The target is an aspartate/homoserine dehydrogenase NAD-binding domain-containing protein.

Target sequence: MSQPLNIGIAGLGTVGAGLVRLVTDHGSDLATRAGRAIDITAVSARDKKADRGIDISAIPWHDDPLALAADDGIDVVVELIGGSDGVAKDLCEAAIQNGKHVERHSARRRCCPPGSGNRS

Starting nanobody, numbered sequentially along the chain: EVQLVESGGGLVKPGGSLRLSCAASGFTISISKMAWFRQAPGKEREFVSAIYDGGRQSYADSVKGRFTISRDNAKNSLYLQMNSLRAEDTAVYYCAAKDIANSIYHYAYWGQGTLVTVSS

Nothing here is measured in the lab: every structure and outcome is a computed prediction.

## Candidate 1: K33R

The binder takes the edit K33R, and predicted binding improves greatly. In CDR1, arginine keeps lysine's salt bridge to target D39 and hydrogen bond to N6, and also lies against P4. Binder D53 meanwhile reaches target Q3. A better fit against the target's N-terminal segment may explain the gain, since the charge is unchanged. This becomes the baseline.

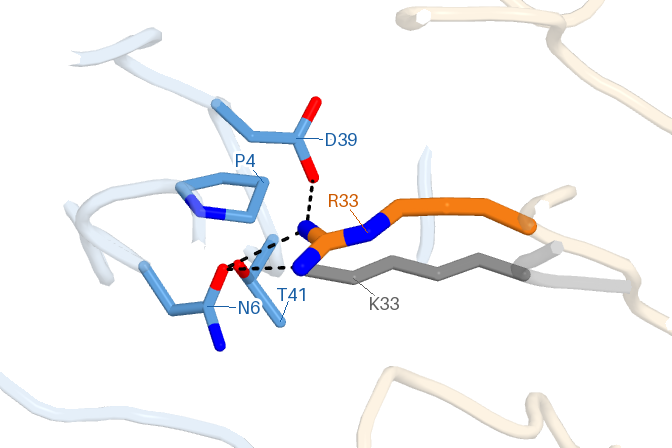
K33R beside target P4, N6, D39 and T41, with the old side chain gray, the new one orange and target residues blue. These views use one predicted model apiece and draw its polar contacts as dashes; the text counts only contacts that most of the models share.

## Candidate 2: D53T

According to the prediction, D53T makes the binder much worse at holding the target. The CDR2 aspartate rests against target Q3, but the threonine variant cannot be placed reliably, so the structural cause is unclear. The baseline keeps D53.

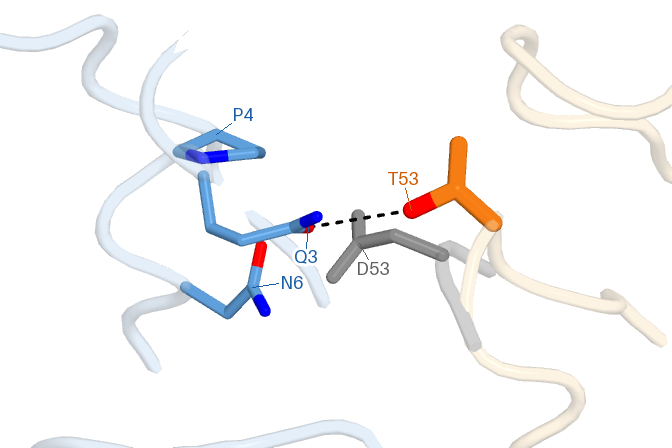
D53T near target Q3, P4 and N6.

## Candidate 3: D53E, S103R, Y107R

Per the model, D53E, S103R and Y107R together probably lower affinity sharply. Binder residue 53 shifts from target Q3 to P4. In CDR3, S103 gives up its hydrogen bond to target S28 and Y107 its contact with target P60, and neither arginine finds a lasting partner. Those losses look costly, though this candidate cannot separate them. All three edits are dropped.

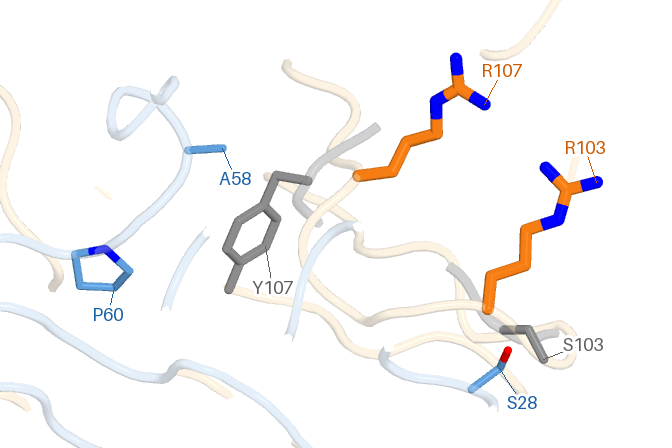
S103R and Y107R with target S28, A58 and P60.

## Candidate 4: R33D, R56S, S58M

With R33D, R56S and S58M, predicted binding is impaired. Binder D33 puts a negative charge beside target D39, where a salt bridge was. In CDR2, S56 loses the salt bridge to target D75 but hydrogen-bonds to D72, while M58 trades a hydrogen bond to target D71 for packing against H62 and D71. Repulsion is a plausible contributor, but the whole pose also moves. The baseline stands.

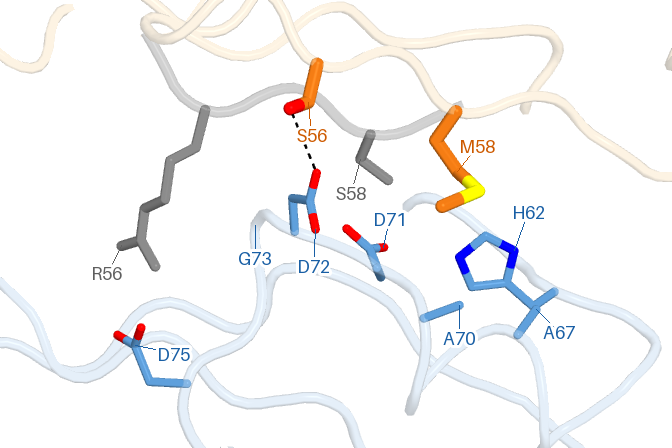
S58M and R56S among target H62, D71, D72 and D75.

## Candidate 5: Y52V

The prediction has Y52V making the binder better at holding the target. The CDR2 tyrosine sits against target T41 and G73 and hydrogen-bonds to the T41 backbone, whereas valine only grazes that patch. Lost contacts do not explain a gain; perhaps the smaller side chain lets the loop settle more comfortably. V52 joins R33 in the baseline.

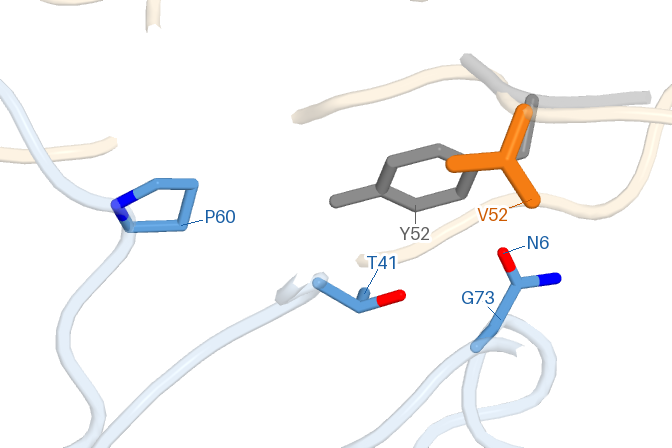
Y52V with target N6, T41, P60 and G73.

## Candidate 6: G54D, S103D, Y105K

Combining G54D, S103D and Y105K probably causes a large drop in affinity, per the model. D54 in CDR2 only brushes target Q3. In CDR3, D103 preserves the hydrogen bond to target S28, and K105 touches target T24 as well as G27. Nearby, binder I100 and H106 lose target D39 and T24 respectively, suggesting a disturbed loop. None of the edits is kept.

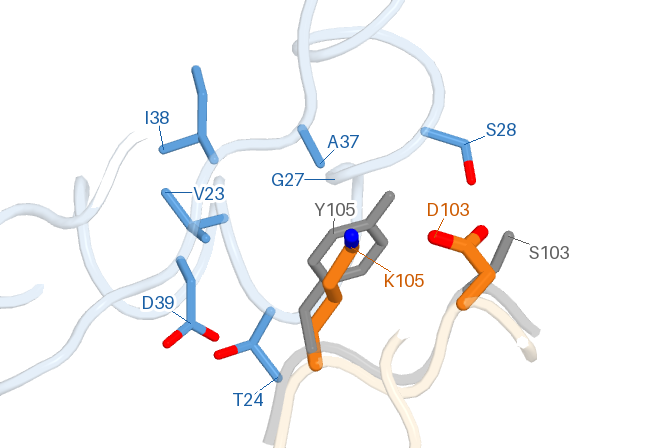
Y105K and S103D near target T24, G27, S28 and D39.

## Candidate 7: R56Q

The edit R56Q has essentially no net effect on predicted binding. Glutamine still lies against target D72 but gives up the salt bridge to D75, so that charge pair appears dispensable. The baseline retains R56.

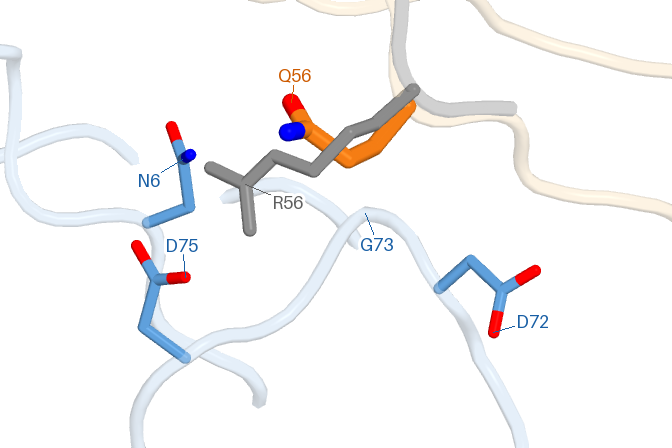
R56Q beside target D72, G73 and D75.

## Candidate 8: R33N

According to the prediction, R33N leaves the binder about as good at holding the target. Asparagine replaces arginine's contacts with a hydrogen bond to target D39, while binder V52 and R56 pick up target G73. These gains may compensate, and position 33 seems not to need a positive charge. R33 stays.

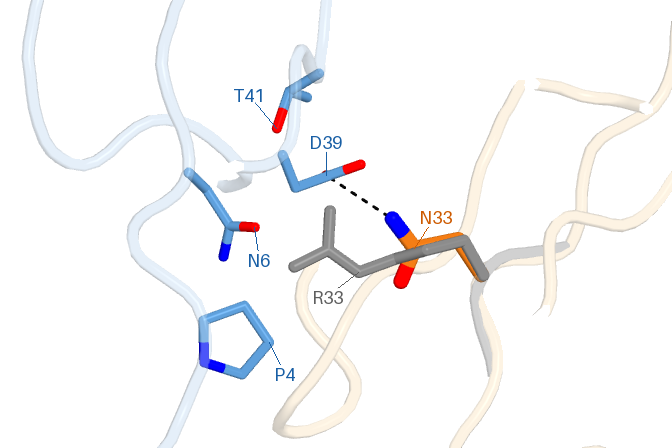
R33N with target P4, N6, D39 and T41.

## Candidate 9: Y105K

Per the model, Y105K alone probably lowers affinity a great deal. The tyrosine rests on target G27; lysine goes to T24 instead, and binder H106 loses its own contact there. A flexible, charged chain may be a poor cover for the shallow helix surface at a glycine. The edit is discarded, and could suffice to explain candidate 6.

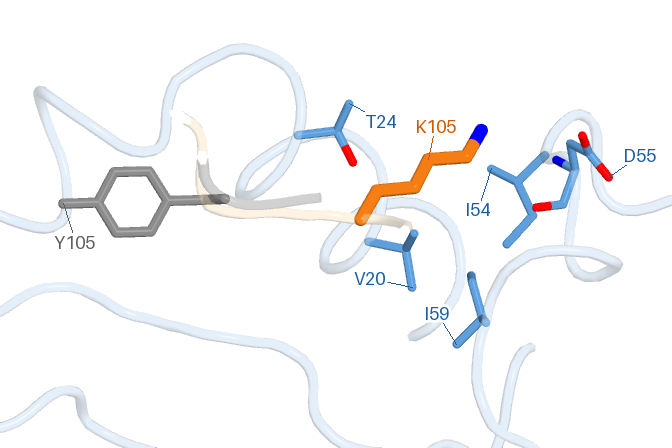
Y105K, with the old binder laid onto the new pose, near target V20, T24, I54, D55 and I59.

## Candidate 10: K98N

The binder is changed by K98N, and predicted binding suffers badly. This CDR3 lysine forms a salt bridge with target D39 and a hydrogen bond to the I40 backbone. Asparagine is neutral and probably too short to do that job, though the variant yields no dependable pose to inspect. K98 is retained.

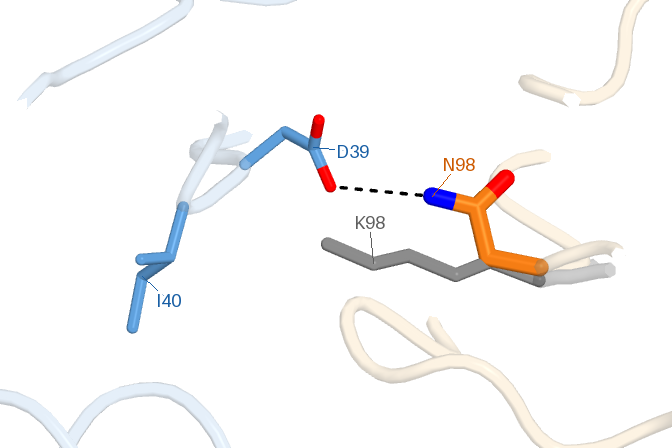
K98N beside target D39 and I40.

## Candidate 11: Y107R

Y107R is predicted to make the binder far worse at holding the target. Tyrosine lies against target P60, a favorable pairing of aromatic and proline rings, while arginine makes no persistent contact. Binder S58 also loses its hydrogen bond to target D71. The edit is dropped, and may account for much of candidate 3's decline.

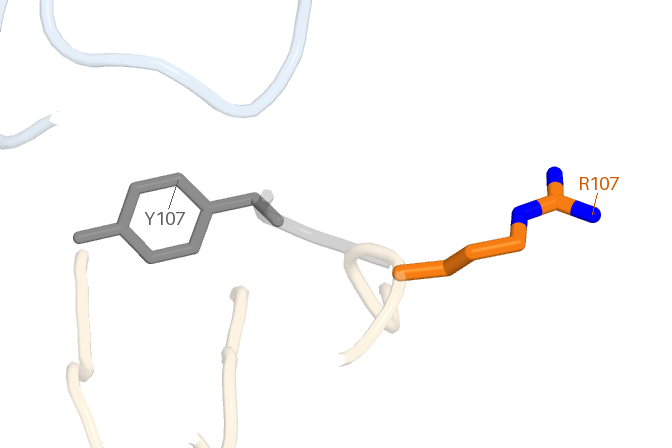
Y107R, with the old binder laid onto the new pose and no target residue near enough to draw.

## Candidate 12: V52T, D53H, S58K

In the model, V52T, D53H and S58K together probably cut affinity steeply. In the baseline, binder D53 touches target Q3 and hydrogen-bonds to N6, and binder S58 hydrogen-bonds to target D71. The variant's placement is too uncertain to show what replaces these contacts or which CDR2 edit matters. The baseline is unchanged.

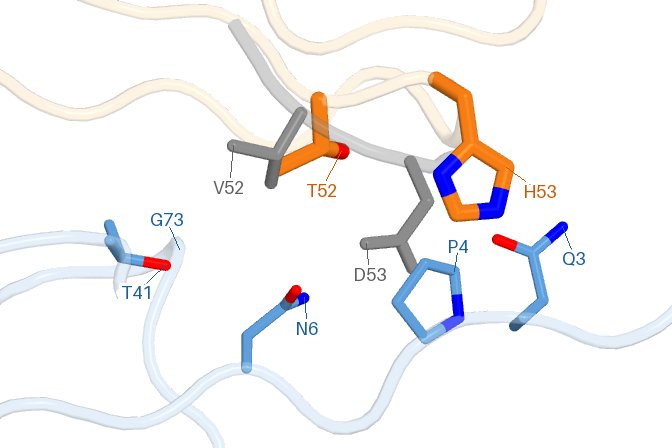
D53H and V52T, laid onto the earlier design's pose, near target Q3, N6, T41 and G73.

## Candidate 13: I100N

After the edit I100N, predicted binding is severely impaired. The CDR3 isoleucine leans on target D39, whereas asparagine finds no stable partner, and binder H106 loses target T24. Even beside an acidic residue, nonpolar bulk seems useful, perhaps because it supports the loop. I100 stays.

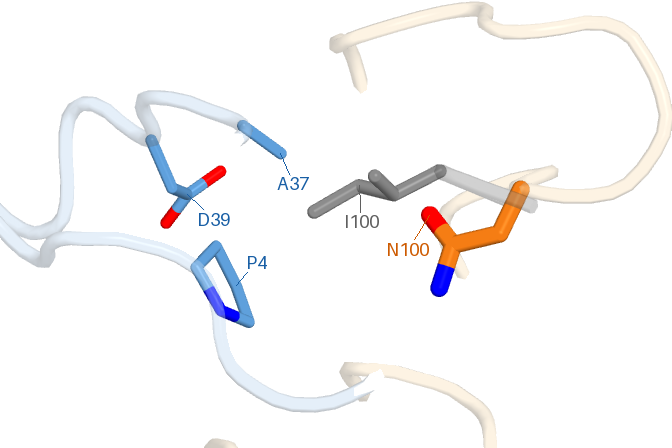
I100N with target P4, A37 and D39.

## Candidate 14: R33Y

By the prediction, R33Y makes the binder neither clearly better nor worse at holding the target. Tyrosine keeps the packing against target P4 and D39 and the hydrogen bond to N6. As with asparagine, a neutral hydrogen-bonding side chain appears sufficient. The edit is not carried forward.

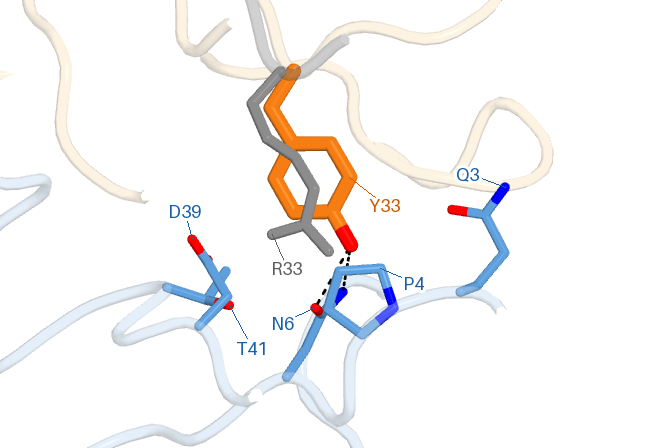
R33Y beside target P4, N6 and D39.

## Candidate 15: R56Q, Q57H, S58K

Per the model, R56Q, Q57H and S58K probably weaken affinity greatly. These CDR2 positions face the target loop from D71 to D75, which binder Q57 only skims, and the variant has no trustworthy pose. Since R56Q alone is neutral, suspicion falls on the other edits or the combination. S58K also appears in candidate 12 but is never tested alone. The baseline holds.

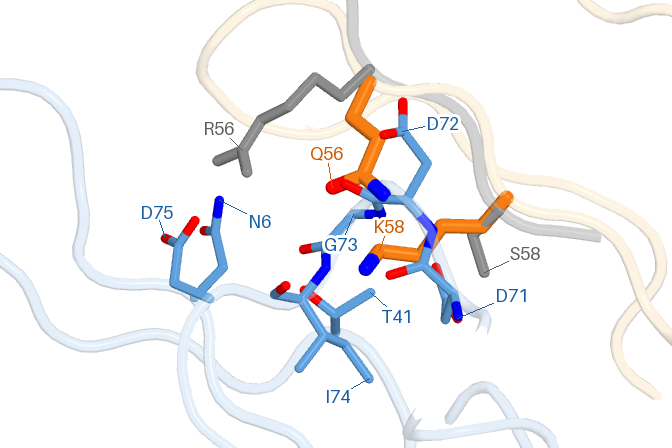
R56Q and S58K, laid onto the earlier design's pose, near target D71, D72, G73 and D75.

## Candidate 16: Y105Q

The binder takes Y105Q, and a large loss of predicted binding follows. Glutamine leaves target G27 for V23 and T24 and hydrogen-bonds to the backbone of I38 and I40. Elsewhere, binder K98 loses its packing against target D39, and framework R45 its hydrogen bond to the target S57 backbone. The new bonds may come at the expense of the wider fit. The edit is set aside.

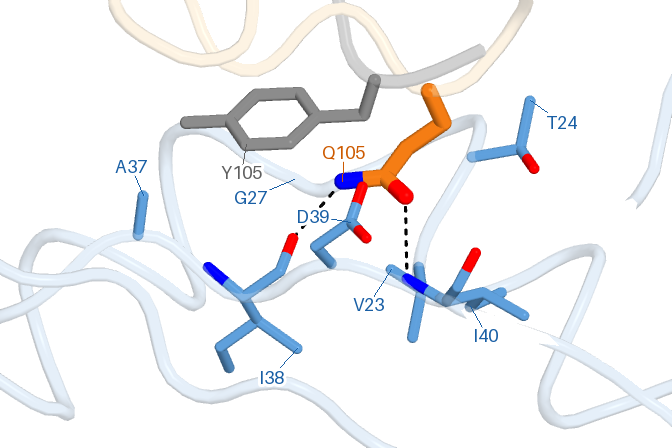
Y105Q among target V23, T24, G27, I38 and I40.

## Candidate 17: R33H, D53W, Y105T

According to the prediction, R33H, D53W and Y105T together make the binder better at holding the target. Binder H33 touches target P4 and hydrogen-bonds to N6 and D39. The tryptophan spreads across target M1, S2, Q3 and P4, and the threonine exchanges contact with target G27 for a hydrogen bond to the V23 backbone. Broader coverage of the N-terminus is an appealing explanation, but no edit is isolated. All three are kept.

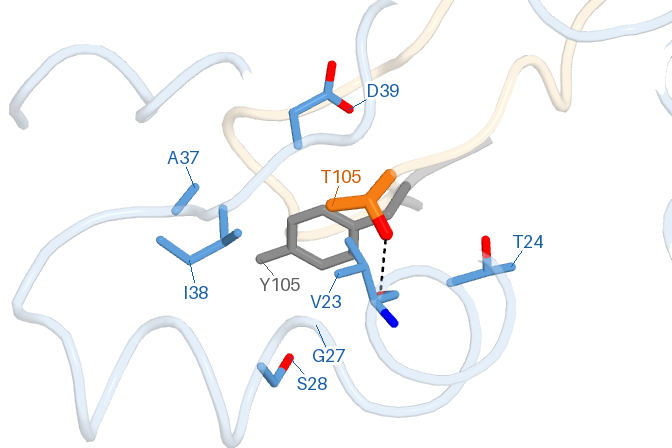
Y105T near target V23, T24, G27 and S28.

## The final design

Candidate 17 is the best overall and is predicted to bind far better than the start, from which it differs by K33H, Y52V, D53W and Y105T.

Final sequence: EVQLVESGGGLVKPGGSLRLSCAASGFTISISHMAWFRQAPGKEREFVSAIVWGGRQSYADSVKGRFTISRDNAKNSLYLQMNSLRAEDTAVYYCAAKDIANSITHYAYWGQGTLVTVSS

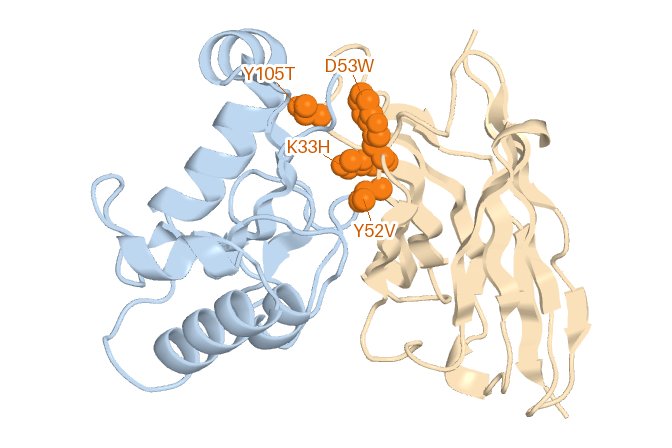
The final complex, with the target pale blue, the binder pale orange and side chains that differ from the start as orange spheres.

## What this target wants

The predictions favor a CDR3 with lysine at 98 to meet target D39 and the I40 backbone, nonpolar bulk at 100 beside target D39, and an aromatic ring at 107 on target P60. Binder position 105 accepts tyrosine, or threonine in the final combination. Framework F37, F47, R45 and W110 cover the target loop from D55 to P60, though no edit tests them.

Near the target's N-terminus, the predictions favor a hydrogen-bonding side chain at binder position 33: arginine, asparagine and tyrosine perform alike, histidine fits the best design, and lysine trails arginine. In CDR2 they prefer valine to tyrosine at 52, accommodate tryptophan at 53 alongside its companion edits, and do not require a charge at 56.

The binder edits to avoid, on these predictions, are asparagine at 98 or 100, arginine at 107, lysine or glutamine at 105, and threonine at 53. Aspartate at 33 and replacements for S58 also look unfavorable, although that evidence comes only from combined edits.